Researcher: The target is a cytoplasmic protein from the Terrabacteria group, possibly one domain of a longer chain. Target sequence: MPDDVREAHAHCGLNRGELTQSSVCGCFHCCSIFGPTQIRDWIDPAPEMAKATGTQGRTARCPRCGIDSVIGDRSGYPITPDFLAKMRTYWF
The binder is a nanobody, numbered sequentially along the chain shown. Starting sequence: EVQLVESGGGLVQAGGSLRLSCAASGSIFRNLEMGWYRQAPGKQRVVVASIDYTGEAYYSNSVKGRFTISRDNAKNTVYLQMNSLKPEDTAVYYCWLWSGLGRDYWGQGTQVTVSS

Computed backbone of the complex, before any changes:
């Protein structure tokens, strides 16, 4: 259980492909749960660099709190309030 | 905590070159992206170049083709090679590090002055 919480965070970076294939996503900072189409902001590169170059960001920011702590069910980890809260406690 | 120390700034004639370095030290959770911003007198700070941990580099249109960013992941260091410098490149250059999970860090800045 602790290893699941630690390892799941690896899915919150460079995750555009995984999130767009997911049915449900969750933020482990604010613990909100949402569909992948609700994600509006992406980074990697930074938003200012993406704007300056016309490149597409590869890492999601939570549509509610803006933190890059979003994972999807395609990761293989549960997108549930309990699991997200455990991740929040460990990472934040 | 995390400290970013820039070096390599200075005065140079137009057409010249400078190489900036920025070393990150301290308890860095992740070094996901490093880069350079600059702020000219009386202007807003703007992005110049960045490079992510996979080595993919991004450049603003104003410096593309003249500047090259690179990184040494083992040393948590980013470099900016600035060639064909113009007076318009005169600014304070700030190192930036994105650590993820809402965490970013900034250096104190290094002055670059390009004389005509």
């Amino acid at each position: 259980m602790p290893d699941d919480v630690r390892e799941a965070h690896a899915h919150c970076g460079l995750n555009r492909g995984e999130l767009t294939q997911s049915s449900v996503c969750g933020c482990f900072h604010c613990c909100s749960i949402f569909g992948p189409t609700q994600i509006r902001d992406w980074i990697d590169p930074a938003p200012e660099m993406a704007k300056a170059t016309g490149t597409q960001g590869r890492t999601a920011r939570c549509p509610r709190c803006g933190i890059d702590s979003v994972i999807g069910d395609r990761s293989g980890y549960p997108i549930t309030p309990d699991f997200l809260a455990k991740m929040r406690t460990y990472w934040f | 905590e995390v400290q970013l120390v820039e070096s390599g700034g200075g005065l140079v004639q137009a057409g010249g070159s400078l190489r900036l370095s920025c070393a990150a030290s301290g308890s860095i959770f992740r070094n996901l992206e490093m880069g350079w911003y600059r702020q000219a007198p009386g202007k807003q700070r703007v992005v110049v170049a960045s490079i992510d941990y996979t080595g993919e580099a991004y450049y603003s249109n104003s410096v593309k083709g003249r500047f090259t960013i690179s990184r040494d992941n083992a040393k948590n260091t980013v470099y900016l090679q600035m060639n064909s410098l113009k007076p318009e490149d005169t600014a304070v250059y700030y190192c930036w590090l994105w650590s993820g999970l809402g965490r970013d860090y900034w250096g104190q800045g290094t002055q670059v002055t390009v004389s005509s």
What does the site look like?

Modeller: It mixes greasy and charged surface, drawn from helices and loops. The target offers Leu14, Phe28, Pro45, Met49, Trp91 and Phe92 for nonpolar contact, with acidic Asp44 and Asp68 and basic Arg58 among them. In the starting design, CDR2 Asp52 and Glu56 form salt bridges with target Arg58, while CDR3 covers Asp68 and the aromatic residues. All of this is computed: a structure prediction model's view of the interface, not a laboratory measurement, settles both the contacts and each verdict.

Researcher: Begin in CDR3, with L101Y. What does Leu101 do beforehand?

Modeller: It sits against target Phe28, Ser69, Trp91 and Phe92, and its backbone hydrogen-bonds to Asp68. The candidate comes out behind in the prediction, so the start remains the incumbent. Tyr101 has no reliably placed contacts. Perhaps its added polarity suits this largely nonpolar patch poorly.

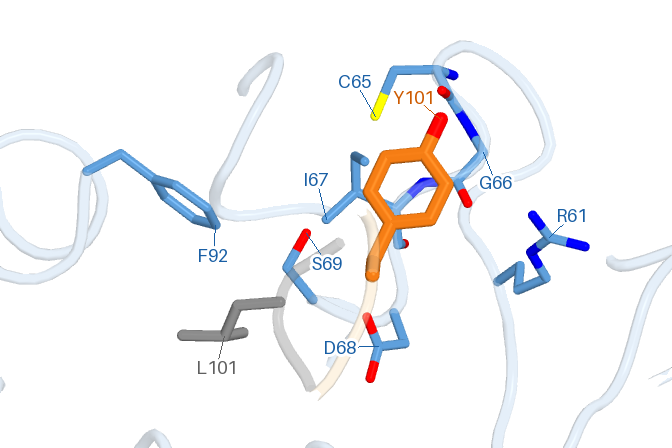
L101Y laid onto the earlier design's pose, old side chain gray, new one orange, and target residues blue, including Asp68, Ser69 and Phe92. In every panel, a dashed line is a polar contact in that particular model; the text counts only contacts that most of the models share.

Researcher: Next door in CDR3, what about G102S?

Modeller: Gly102 gives a backbone hydrogen bond to target Asp68. With serine there, the complex is predicted to bind more weakly, and the incumbent stays. The model does not place Ser102 dependably, so the contacts offer no explanation.

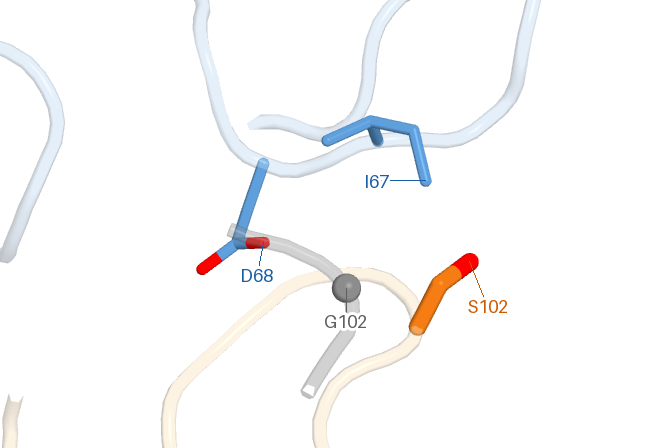
G102S laid onto the earlier design's pose, near target Ile67 and Asp68.

Researcher: And G100S, in the same loop?

Modeller: Gly100 has only a slight contact with target Asp68. This substitution is expected to hurt, and the incumbent is unchanged. Again the new side chain has no trustworthy position, which leaves the cause open.

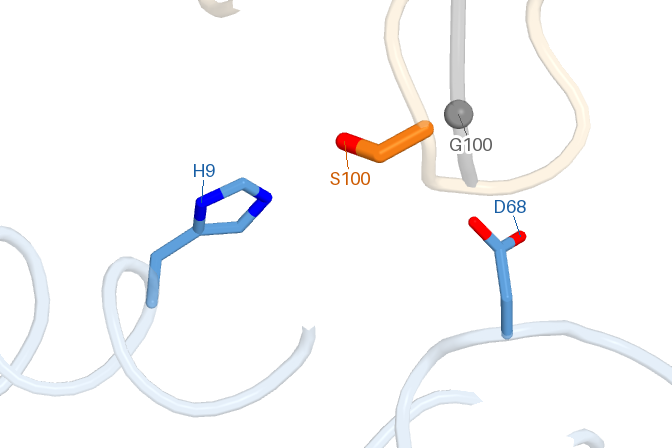
G100S, with target His9 and Asp68.

Researcher: Now a double substitution in CDR2, T54S/Y58R. What are the old residues touching?

Modeller: Thr54 lightly meets target Leu14 and Arg58. Tyr58 rests on Pro45, Met49 and Thr55 and hydrogen-bonds to Arg58. The pair comes out far ahead in the prediction and becomes the incumbent. Binder Arg58 now forms a salt bridge with target Asp44, touches Met49 and hydrogen-bonds to Thr55, despite lying near the like-charged target Arg58. Ser54 has no steady contact. Elsewhere, Arg30, Leu32 and Trp96 gain contacts with Ala10, Gly13 and Pro45, while Trp98 leaves Ile43 and Asp68. The new charge pairing may matter most, but this candidate alone cannot separate the two substitutions.

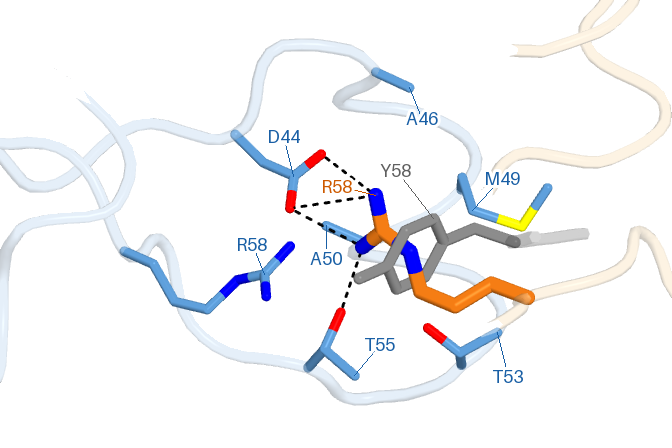
Y58R, with target Asp44, Met49, Thr55 and Arg58 among the residues drawn.

Researcher: On that incumbent, D52W/S99R spans CDR2 and CDR3. What is at stake?

Modeller: Asp52 holds a salt bridge with target Arg58, and Ser99 grazes His9. Together the substitutions are predicted to destabilize the complex, so the incumbent stands. Trp52 lies on Leu14 and Pro45, and Arg99 only skims His9 and Trp91. Losing the Asp52 charge pair is a plausible cause, though neither substitution is tested alone.

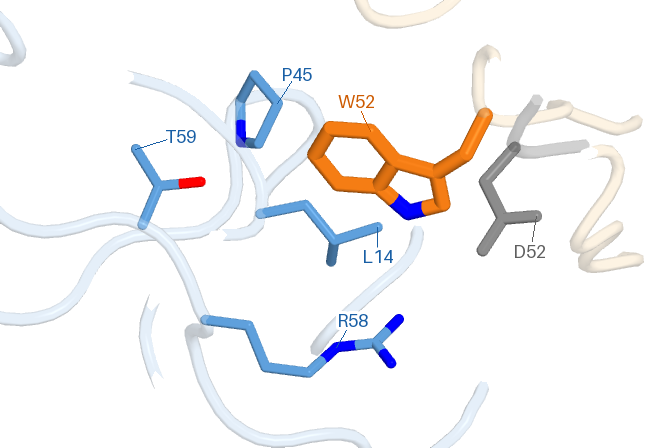
D52W, with target Leu14, Pro45, Arg58 and Thr59.

Researcher: Does G102S read differently in this background?

Modeller: Gly102 still makes its backbone hydrogen bond to target Asp68. This time the prediction is essentially level, and the incumbent is kept. Ser102 touches Asp68 only lightly, without that bond. The Arg103 side chain also loses its hydrogen bond to the backbone of Trp91, while the Phe29 backbone gains one to His9. These gains and losses may roughly cancel.

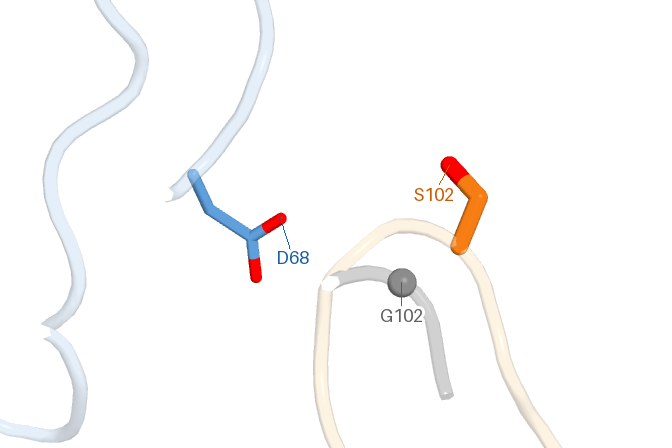
G102S in the incumbent of this stage, beside target Asp68.

Researcher: Then G100P, also in CDR3?

Modeller: Gly100 has just a slight contact with target Asp68. The candidate is predicted to bind more tightly and takes over as the incumbent. Pro100 now rests against His9 and Ala10. Some contacts disappear: Arg30 with Ala10, Leu32 with Gly13, and binder Arg58's hydrogen bond to Thr55. The likely benefit is nonpolar surface where glycine has no side chain to offer.

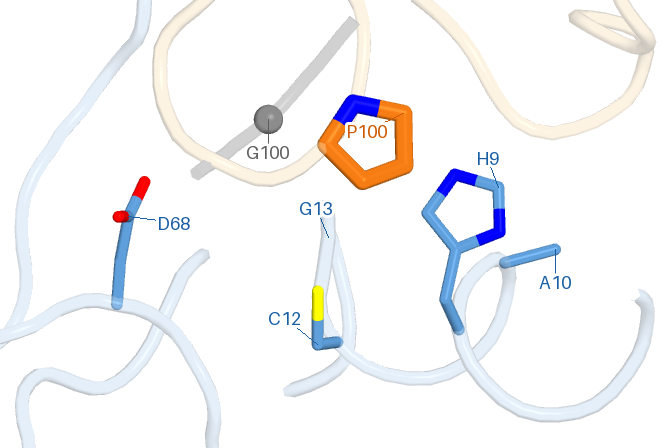
G100P, with target His9, Ala10, Cys12, Gly13 and Asp68.

Researcher: With Pro100 in place, consider E33T/L101M, joining CDR1 and CDR3.

Modeller: Glu33 forms a salt bridge with target Arg58 and touches Pro45. Leu101 is in contact with Cys12, Phe28, Ser69, Trp91 and Phe92. The pair is predicted to destabilize the complex strongly, so the incumbent remains. Neither new residue is placed reliably. Loss of Glu33's negative charge may contribute, but the pair does not show which substitution is responsible.

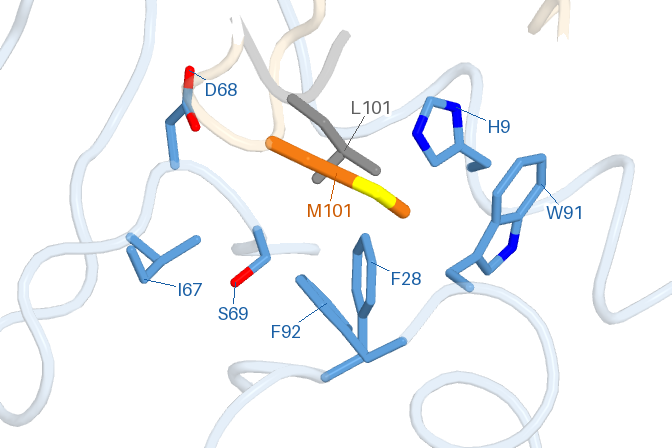
L101M, with target residues including Phe28, Asp68, Trp91 and Phe92.

Researcher: Try G102S once more, now beside Pro100.

Modeller: The starting point is again Gly102's backbone hydrogen bond to target Asp68. Here serine is expected to help, and the candidate becomes the incumbent. Ser102 keeps the backbone bond and adds a side-chain hydrogen bond to the same aspartate. A small polar group probably suits that acidic residue, provided the loop places it well.

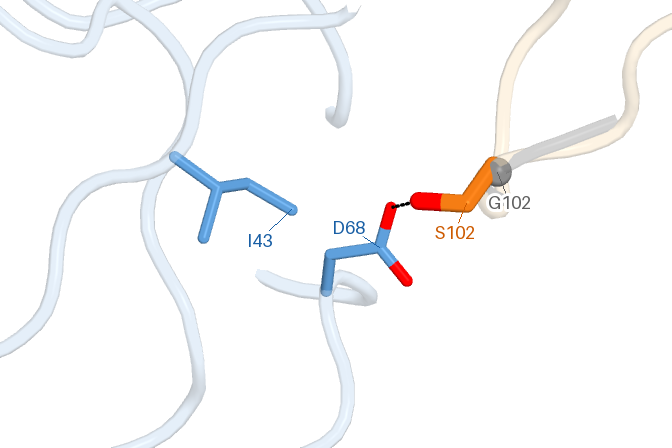
G102S in the Pro100 background, with target Ile43 and Asp68.

Researcher: What about L101F, an aromatic replacement in the CDR3 contact patch?

Modeller: Leu101 touches target Cys12, Phe28, Ser69, Trp91 and Phe92. Phenylalanine comes out far behind in the prediction, and the incumbent holds. Yet Phe101 keeps all those contacts and adds His9, so the contacts do not explain the drop.

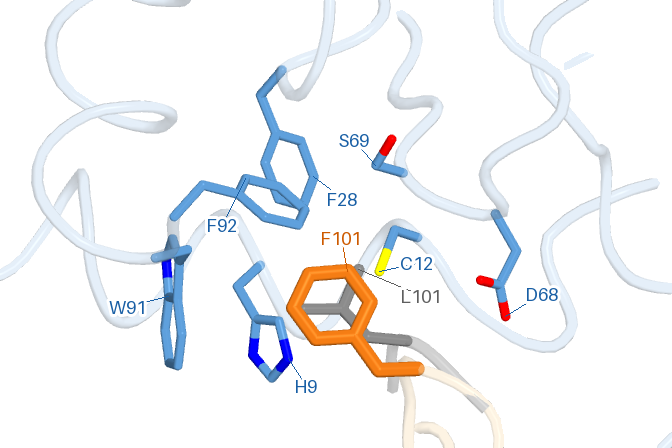
L101F, with target His9, Cys12, Phe28, Asp68, Ser69, Trp91 and Phe92.

Researcher: Y59F/S102G pairs a CDR2 substitution with a return to glycine in CDR3. What do those positions do?

Modeller: Tyr59 lightly touches target Met49 and Thr53; Ser102 has its backbone and side-chain hydrogen bonds to Asp68. The candidate is predicted to bind more weakly, so it is not carried forward. Phe59 makes the same slight contacts, while Gly102 retains only the backbone bond. The missing side-chain bond is a reasonable suspect, but the substitutions arrive together.

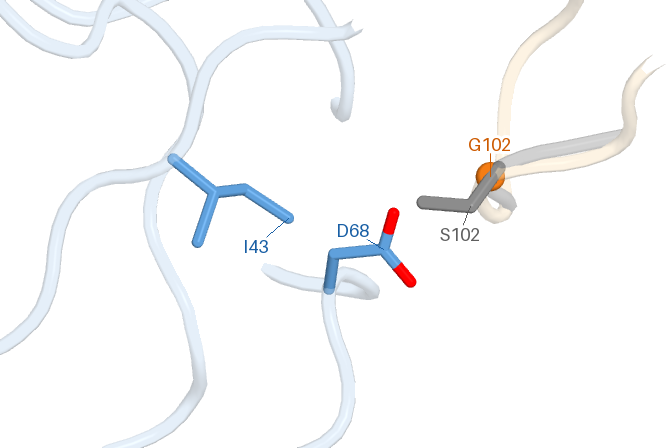
S102G, with target Ile43 and Asp68.

Researcher: R58L tests the CDR2 arginine by itself. What is it doing?

Modeller: Binder Arg58 pairs with target Asp44 and touches Met49, with target Arg58 nearby. Leucine is expected to hurt badly, and the incumbent stays. Leu58 touches Thr55 instead. Being uncharged, it cannot replace the salt bridge to Asp44, which probably accounts for much of the loss.

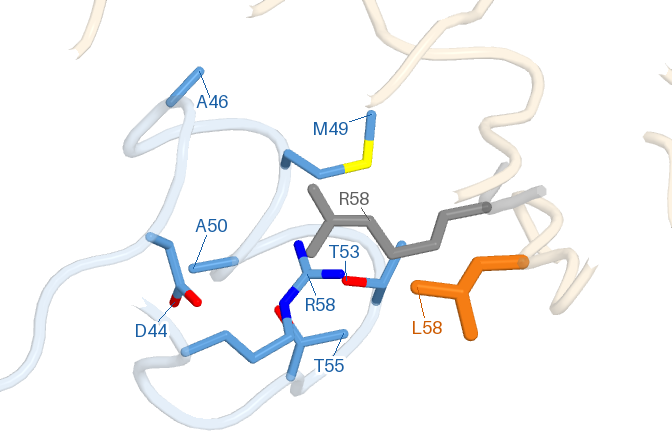
R58L, with target Asp44, Met49, Thr55 and Arg58 among the residues drawn.

Researcher: And F29S in CDR1?

Modeller: Phe29 rests on target His9. The substitution makes almost no difference in the prediction, so the incumbent is retained. Ser29 just brushes Ala10, and Glu33 now sits near the like-charged Asp44. The Phe29 contact seems to contribute little.

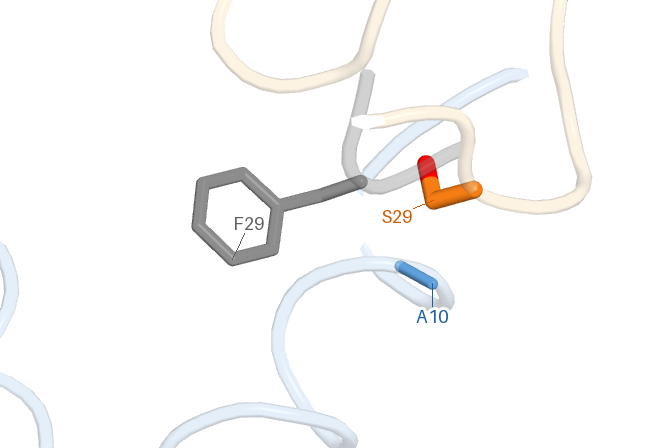
F29S, the old binder laid onto the new pose, with target Ala10.

Researcher: S50Q places a longer polar side chain in CDR2. What follows?

Modeller: Ser50 only grazes target Met49. Glutamine is predicted to destabilize the complex, leaving the incumbent in place. Gln50 makes fuller contact with Met49, but Asp52 loses its salt bridge with Arg58. That lost charge pairing may outweigh the added contact.

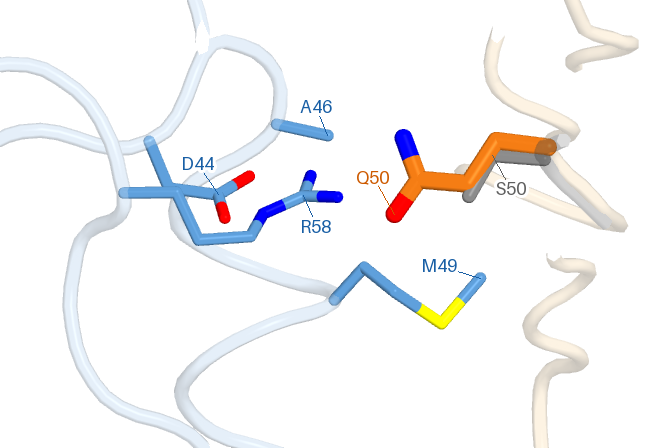
S50Q, with target Asp44, Ala46, Met49 and Arg58.

Researcher: R58Y restores the starting residue at 58 while keeping Ser54. How does it fare?

Modeller: The arginine it replaces has the salt bridge with target Asp44 and the contact with Met49. Tyrosine falls far behind in the prediction, and the incumbent survives. Tyr58 reaches Met49 and Thr53 but has no charge to offer Asp44, the likely weakness. In this background, the preference for arginine does not depend on changing residue 54.

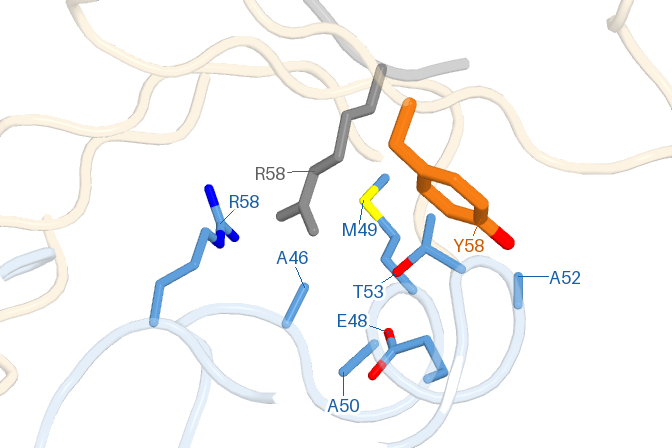
R58Y, with target residues including Glu48, Met49, Thr53 and Arg58.

Researcher: Consider W98P, in CDR3.

Modeller: Trp98 covers target Gly13, Leu14 and Pro45. Proline is predicted to bind much more weakly, so the incumbent is unchanged. Pro98 has no dependable placement; losing the broad aromatic surface is a plausible reason.

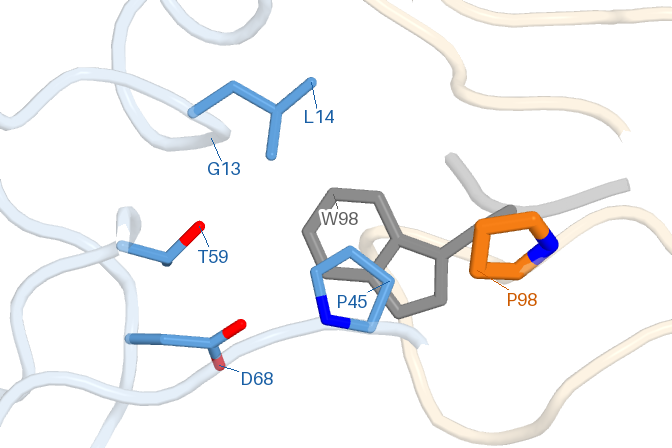
W98P laid onto the earlier design's pose, with target Gly13, Leu14, Pro45, Thr59 and Asp68.

Researcher: Which design stands at the end, and what does it teach?

Modeller: The overall best carries T54S/Y58R, G100P and G102S, and comes out far ahead of the start in the prediction. Final sequence: EVQLVESGGGLVQAGGSLRLSCAASGSIFRNLEMGWYRQAPGKQRVVVASIDYSGEARYSNSVKGRFTISRDNAKNTVYLQMNSLKPEDTAVYYCWLWSPLSRDYWGQGTQVTVSS

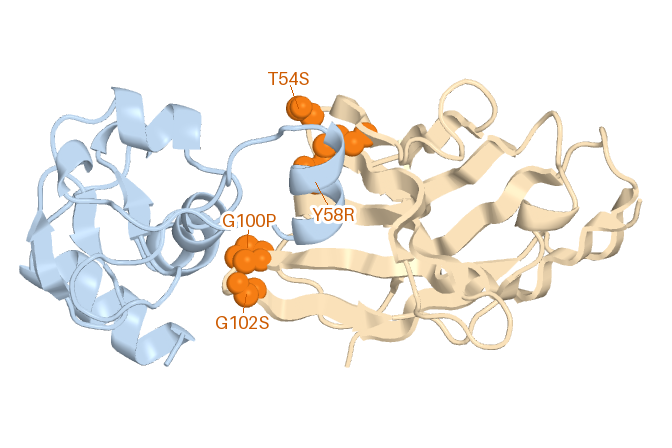
The whole final complex, target pale blue and binder pale orange, with side chains that differ from the start as orange spheres.

Researcher: So what does this target want from a binder?

Modeller: The predictions favor a positive side chain at binder 58, facing target Asp44; leucine and tyrosine both fall far short of arginine. They favor leucine at 101, against Cys12, Phe28, Trp91 and Phe92. Tyrosine and phenylalanine each lose there, while methionine is tried only alongside E33T. Trp98 appears valuable over Gly13, Leu14 and Pro45, though proline is its only tested replacement.

At 100, proline gains over glycine by meeting His9 and Ala10; serine loses in the starting background. At 102, serine pays off beside Pro100 through Asp68, but not in the two earlier backgrounds, so that lesson depends on context. Negative charge at 33 and 52 matches target Arg58, although both positions are changed only within pairs. A small residue at 50 looks safer than glutamine, and position 29 tolerates serine. The main things to avoid are removing the charge at 58, putting an aromatic ring at 101, and judging a substitution by its number of contacts alone.